The starting design is a 65-residue minibinder that lays two helices against its target, a recombinase family protein from Actinomycetes.

Target sequence: MITGVFGGLSKGERNRIKIRVRASMAAITCTEGRFLGGRPPYGYRLVDAGPHPNPPKAADGKRMRRLAIDECAAAIVQRIFAEFLGLGGNRERGFFAIASGLTRDGVPCPAAHDPARNRHRAGASWSKATVRTILMNPRYTG

Starting binder: SDELLQDLRDRMEEHIFIIGQSIKNLEQAVEDLDLERIDRSISAIAMYASAALRFFRRKRAEILS

Predicted complex (target, then binder):
């Protein structure tokens, strides 16, 4: 049944990495129920979560914000992990190869993903450093 | 040849870098006594180590062929 050490890994292993990455991202939306400010991490978007938990700020009309999964960006995160790990039917790819493929496929890099918040970076390409940062971020892996 | 060996070095550095970050994440999870993060971090280290081994074995086969 097992075909050498990880050689010829099945469709089941491919599905497991996607599920693992998605589960890690979903867990963050639960454990970080209050987002204090700044730009959300790639793969997430901010949603209104009711009145601010600080009573004076709530009285001033401030709203609590919390992270939710950005489905389009989350799929790209899953792709990056699958390509780096060589799972999900993908051959192992290095940081540059992953970045080049994303740019060639017309995928907006994190700086360009939300042009309303970063319009000066619209059309920027993926870099090795951006891929590395995503792969290193514990929000995506646990 | 030399190009294959340089590629091995470059790509192994990438794998080492990611594994190293995973170890740091585990250290922080242990410091925080976050049981779920400890489990996930150890699991991530195993996953990354397996990927590094698969890459090395494939590259070694290319170098020796």

Every structure here is predicted, and every verdict on binding is computed from those structures, not measured.

Binder helix 1 rests on a hydrophobic patch formed by target F84, F95, L135 and M136. Helix 2 runs from target R20 across L85 to a loop carrying R91 and E92. Each variant is made from, and compared with, the best design so far, which we call the reference.

Binder I18, in helix 1, nestles against target F84, F95 and L135. Assuming the I18A variant were built, would it be expected to beat the reference?

Result: Probably not; it is predicted to fall short. A18 touches target F84 and M136 but loses F95 and L135. A lone methyl group likely fills this patch too sparsely.

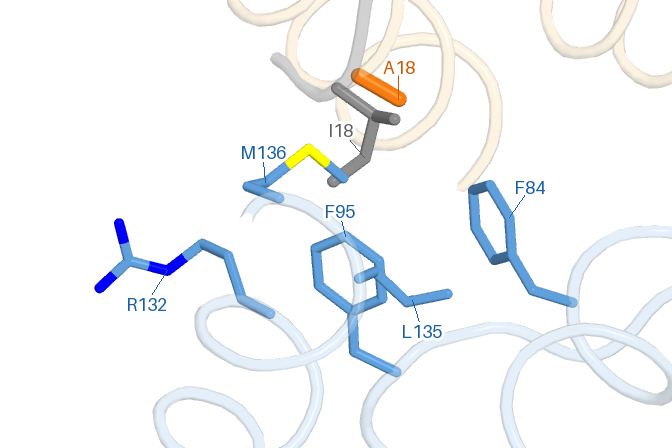
I18A beside target F84, F95, L135 and M136, with the old side chain gray, the new one orange and target residues blue. Here and below, any dashes link polar atoms that lie close in one sampled model; the description keeps to bonds found in a majority of the models.

Binder R11, in helix 1, lies along target loop residues R93 and G94. After R11Y, does the modelled binder attach better?

Result: No, it is predicted to attach less well. The variant cannot be placed reliably, so there are no contacts to explain why.

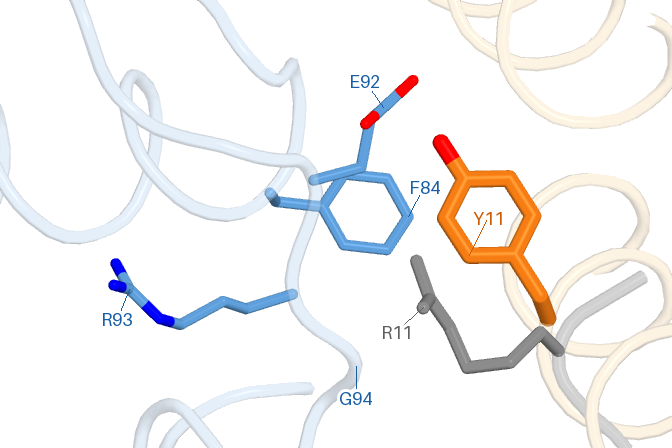
R11Y, laid onto the earlier design's pose, near target E92, R93 and G94.

Say we engineer I18A/L64E, trimming the contact with target F84, F95 and L135 and replacing a helix 2 leucine that has no lasting target partner. Gain, loss, or no real change?

Result: A predicted loss. A18 keeps only target F84, although binder R11 gains a hydrogen bond to the backbone of target E92 and binder R54 a salt bridge to its side chain. I18A already loses alone, making it the likely cause.

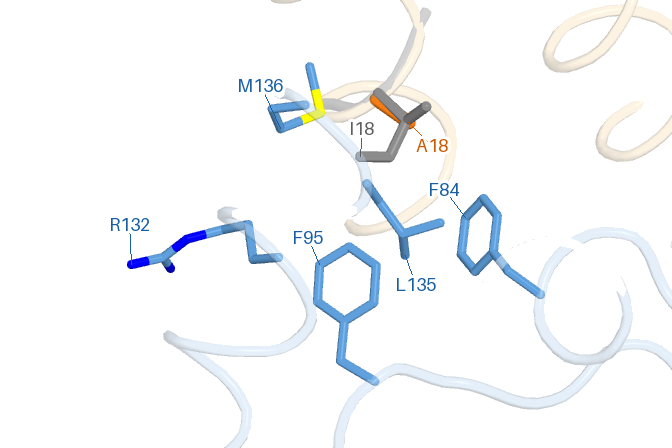
The I18A swap of I18A/L64E, with target F84, F95, L135 and M136.

Binder Y48, in helix 2, leans on target L85. Does Y48F give the target a stronger predicted partner?

Result: Yes, a stronger one in the model, and it becomes the reference. F48 reaches target F81 and F84 as well as L85. Without a hydroxyl to satisfy, the ring probably settles more easily among these nonpolar side chains.

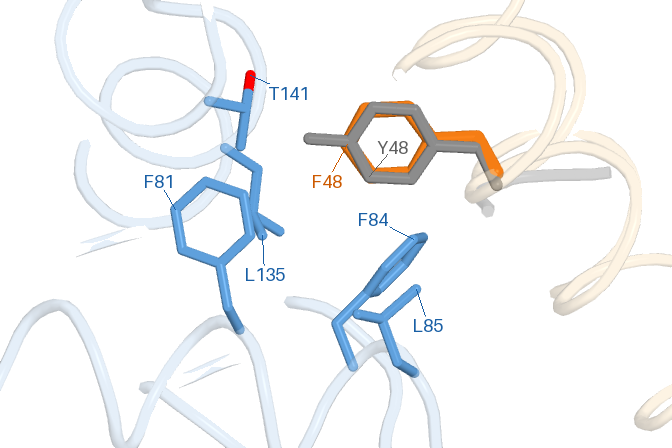
Y48F with target F81, F84 and L85.

In helix 2, binder A44 grazes target R20, and binder R58 forms a salt bridge with target E92. Should we consider A44T/R58H a downgrade?

Result: No, a predicted upgrade, and both swaps join Y48F in the reference. T44 hydrogen bonds to target R20, and H58 to target E92. Polar anchors spaced along the helix may steady it, but neither swap can be credited separately.

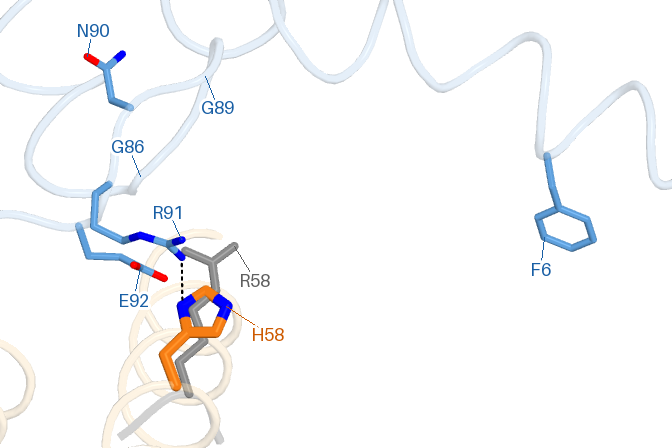
The R58H swap of A44T/R58H, near target R91 and E92.

Binder E14, in helix 1, touches target G94 and F95 and hydrogen bonds to the F95 backbone. Judge E14D: does predicted binding drop?

Result: No, it holds steady in the model, and the reference stays. D14 keeps that hydrogen bond but leaves target G94. Binder F17 gains target F95 and binder N25 bonds to the target M136 backbone, while binder F48 loses target F81 and H58 its bond to target E92. These changes may roughly cancel.

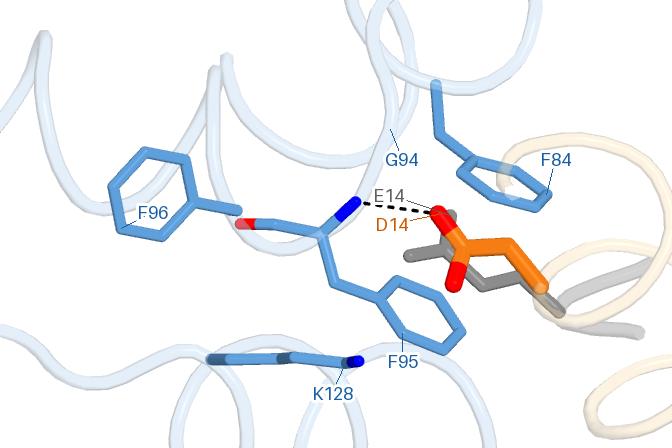
E14D with target F84, G94 and F95.

Take the same glutamate, against target G94 and F95. If E14Y were built, would we expect it to outdo the reference?

Result: No; it is predicted to fall far short. The binder shifts, with Y14 meeting target F84, L135 and M136 and bonding to the L135 backbone. Binder R11 trades target G94 for F84, while binder H15 and F17 lose target F84 and R132, respectively. The bulky ring seems to find room at its neighbours' expense.

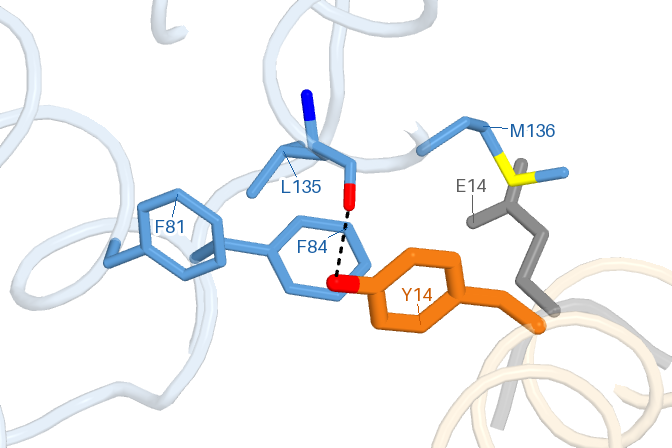
E14Y, with the old binder laid onto the new pose, near target F84, L135 and M136.

Binder N25, in helix 1, touches target P138; binder R54, in helix 2, bonds to the target L85 backbone and pairs with target E92. After N25Q/R54W, does the modelled binder attach better?

Result: No, attachment is predicted to weaken. Q25 keeps target P138 and bonds to the M136 backbone, but W54 finds no consistent partner. Target E92 also loses its bond to binder H58, which now touches target R91, and engages binder R11 and H15 instead. This polar reshuffle may be costly, though neither swap is isolated.

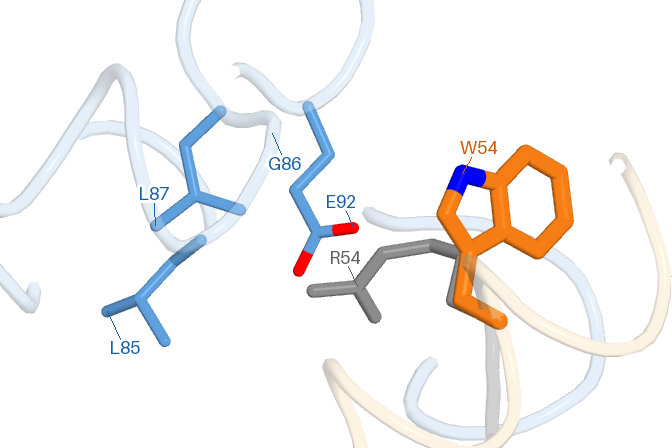
The R54W swap of N25Q/R54W, near target L85, G86 and E92.

Say we introduce E14P, giving up the glutamate that touches target G94 and bonds to the F95 backbone. Gain, loss, or no real change?

Result: A predicted gain, and E14P enters the reference. The binder repositions, seating P14 among target F84, F95, L135 and M136. Binder E13 gains a salt bridge to target R132 and contact with M136; binder F17 moves from target R132 to P138, and binder I18 leaves target F95 and L135. Proline often strains a helix, but its compact nonpolar ring apparently fits this patch as the larger tyrosine does not.

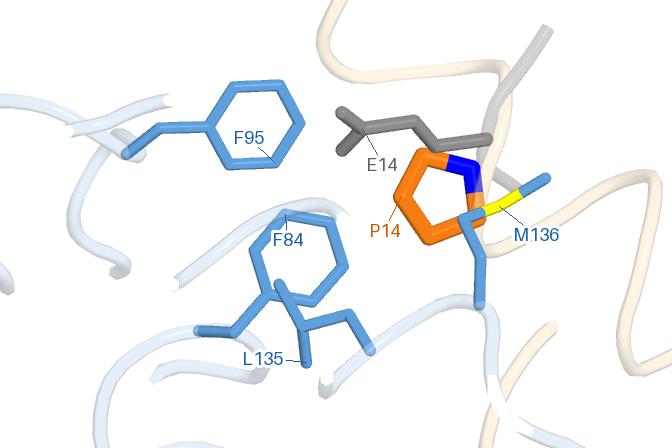
E14P, with the old binder laid onto the new pose, among target F84, F95, L135 and M136.

In helix 2, binder A51 sits against target L85 and binder F55 against target E92. Does A51I/F55Y offer the target a stronger predicted partner?

Result: No, a far weaker one by computation. No trustworthy placement emerges. Both swaps add bulk, so crowding is plausible, but we cannot assign it to either.

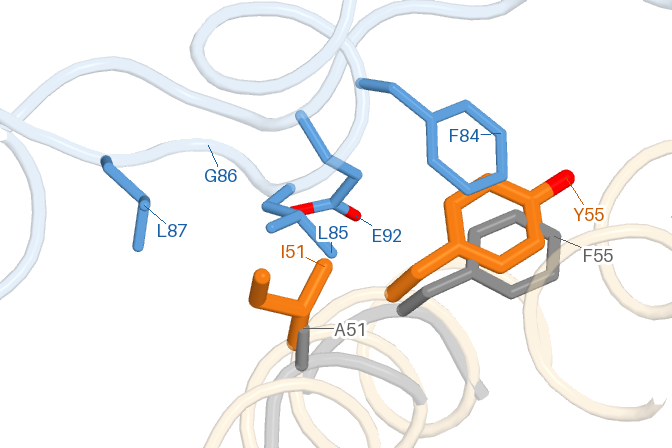
A51I/F55Y, laid onto the earlier design's pose, near target F84, L85 and E92.

Binder F17, in helix 1, covers target M136 and P138. Is F17Y a downgrade?

Result: No, essentially a lateral move in the prediction, and it is not kept. Y17 retains target M136 but loses P138, suggesting that the latter contact contributes little.

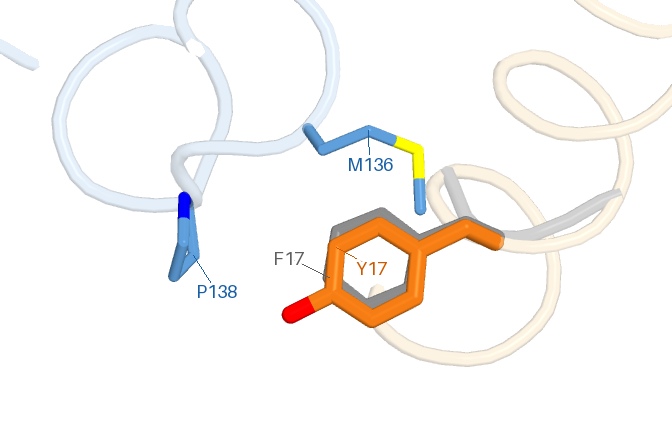
F17Y with target M136 and P138.

Binder R40, in helix 2, only brushes target R20. Judge R40K: does predicted binding fall?

Result: No, it is computed to hold steady, so R40 stays. K40 rests against target R20, but still sets one positive charge beside another, which may limit any benefit.

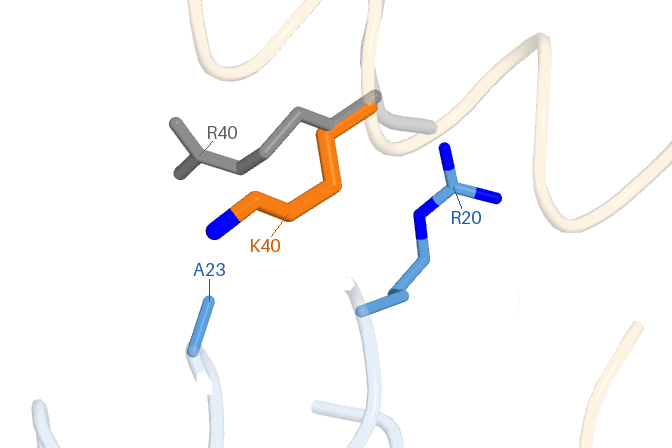
R40K with target R20 and A23.

Binder F55 lies against E92 in the target's loop. Assuming F55K were built, would it be expected to beat the reference?

Result: No; the prediction puts it far behind. K55 still touches target E92 and bonds to the F84 backbone. Binder R11 leaves target G94 and pairs with E92, while binder H58 loses its contact with target R91 and its bond to E92. Lysine makes no salt bridge despite the nearby acid, and the phenyl ring may be what keeps this region organised.

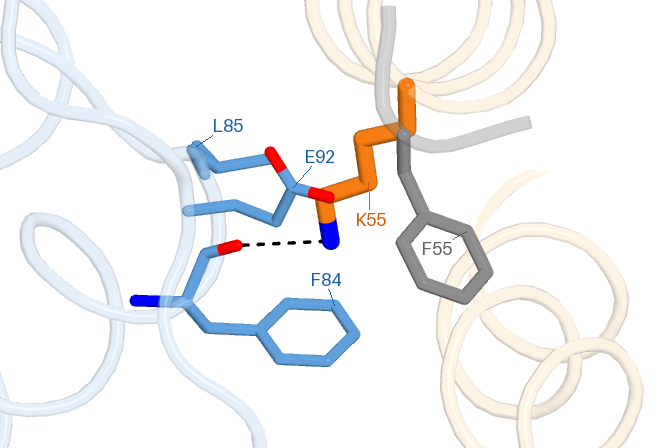
F55K with target F84, L85 and E92.

Binder R54 donates a hydrogen bond to the backbone of target L85. After R54V, does the modelled binder attach better?

Result: No, it is predicted to attach about as before, and R54 remains. V54 merely skims target G7, G8 and E92, so the hydrogen bond appears dispensable in this reference.

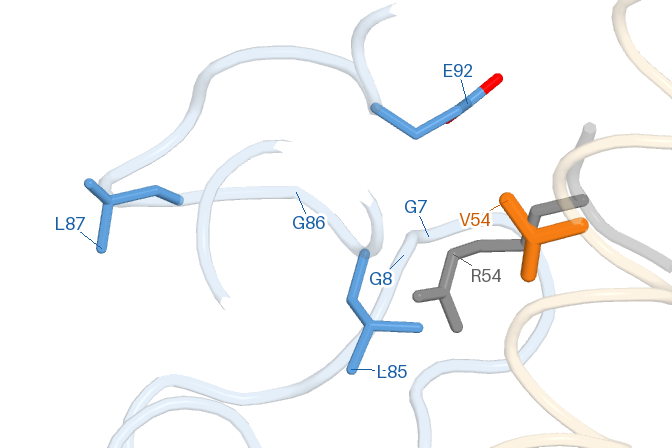
R54V with target G7, G8, L85 and E92.

Binder E13, in helix 1, pairs with target R132 and touches M136; binder H58 touches target R91 and hydrogen bonds to E92. Say we make E13D/H58Q. Gain, loss, or no real change?

Result: A large predicted loss. D13 keeps the salt bridge but loses target M136, Q58 keeps only target R91, and binder M47 loses target R16. Aspartate's shorter reach, the lost hold on target E92, or both could be responsible.

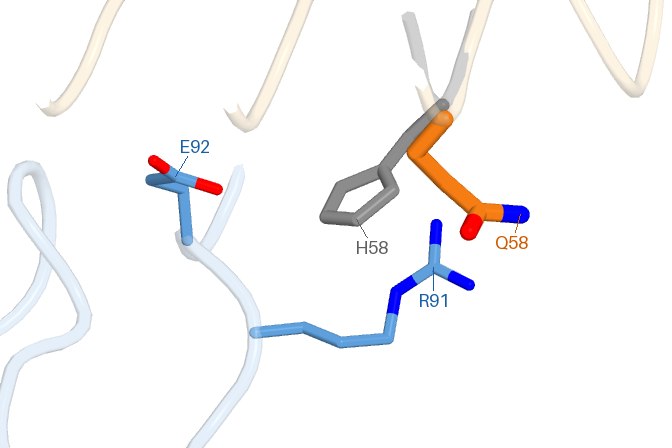
The H58Q swap of E13D/H58Q, with target R91 and E92.

Return to binder R40 and its glancing contact with target R20. Does R40M make a stronger predicted partner?

Result: No, an equivalent one in the model, leaving the reference unchanged. M40 lies against target R20. Since arginine, lysine and neutral methionine fare alike, charge here seems to matter little.

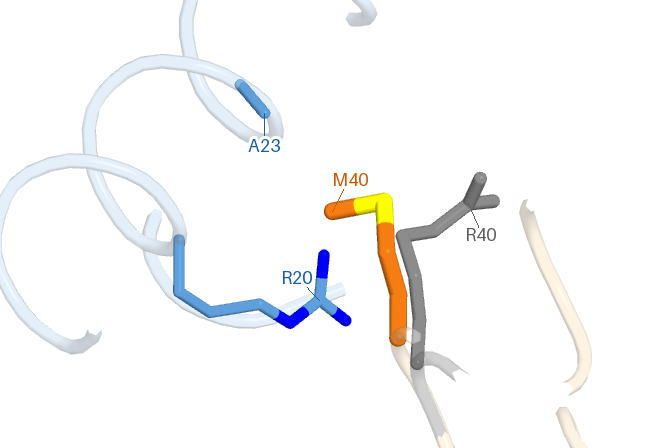
R40M with target R20 and A23.

Binder A51 presents its methyl group to target L85. Should A51T count as a downgrade?

Result: No, the prediction is a sideways step, and A51 stays. T51 still touches target L85; binder R54 gains a bond to the target G86 backbone, while binder H58 loses its packing against target E92. There seems to be room for a small branched side chain, but no reward.

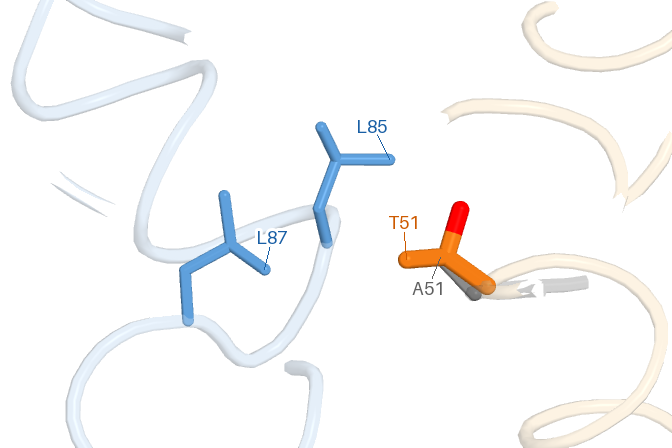
A51T with target L85 and L87.

Binder F48 sits among target I17, F81 and L85, while its helix 2 neighbour A49 has no regular target contact. Judge F48Y/A49L: does predicted binding drop?

Result: Yes, it drops in the model. Y48 keeps only target L85, and L49 stays out of the interface. This mirrors the gain from Y48F alone, so the restored hydroxyl is the likely cause, though A49L may contribute.

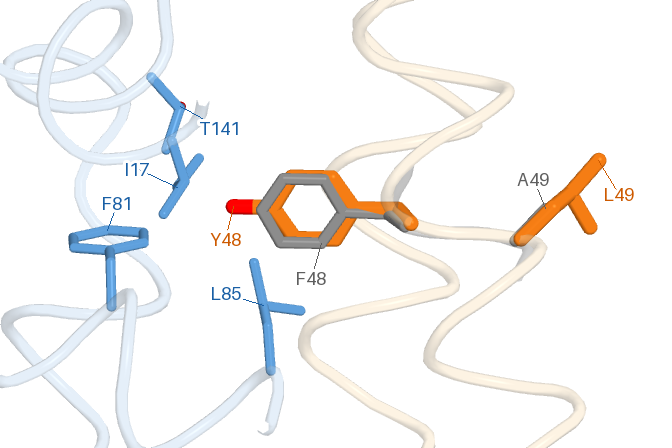
F48Y/A49L with target I17, F81 and L85.

The best design overall is E14P/A44T/Y48F/R58H. It is predicted to bind far better than the start, and its interface is modelled with confidence.

Final binder: SDELLQDLRDRMEPHIFIIGQSIKNLEQAVEDLDLERIDRSISTIAMFASAALRFFRHKRAEILS

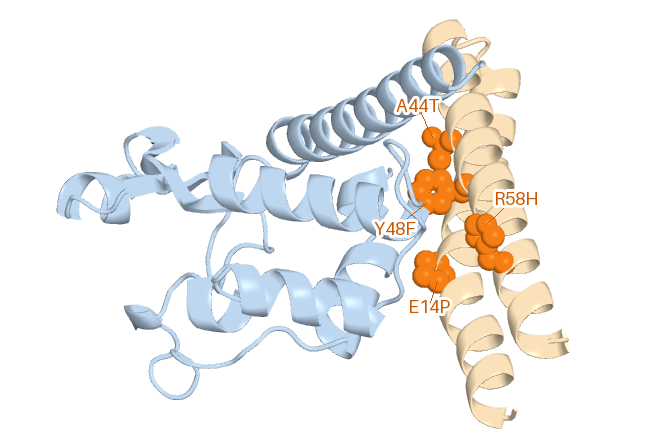
The whole final complex, with the target pale blue, the binder pale orange and side chains that differ from the start as orange spheres.

So what does this target want? The predictions favor well-fitted nonpolar side chains in two places: a compact proline at binder position 14, against target F84, F95, L135 and M136, and a phenylalanine at 48, against target I17, F81 and L85. Around them they favor F55 beside target E92, and T44 and H58, tested together, hydrogen bonding to target R20 and E92. Binder E13 adds a salt bridge to target R132 while reaching M136. Binder positions 17, 40 and 54 allow some variation, and 51 accepts alanine or threonine.

The predictions argue against tyrosine at binder positions 11, 14 and 48, lysine at 55 and, at least in the starting pose, alanine at 18. They also disfavor N25Q/R54W, A51I/F55Y and E13D/H58Q as pairs, each of which alters a side chain facing the target's E92 loop.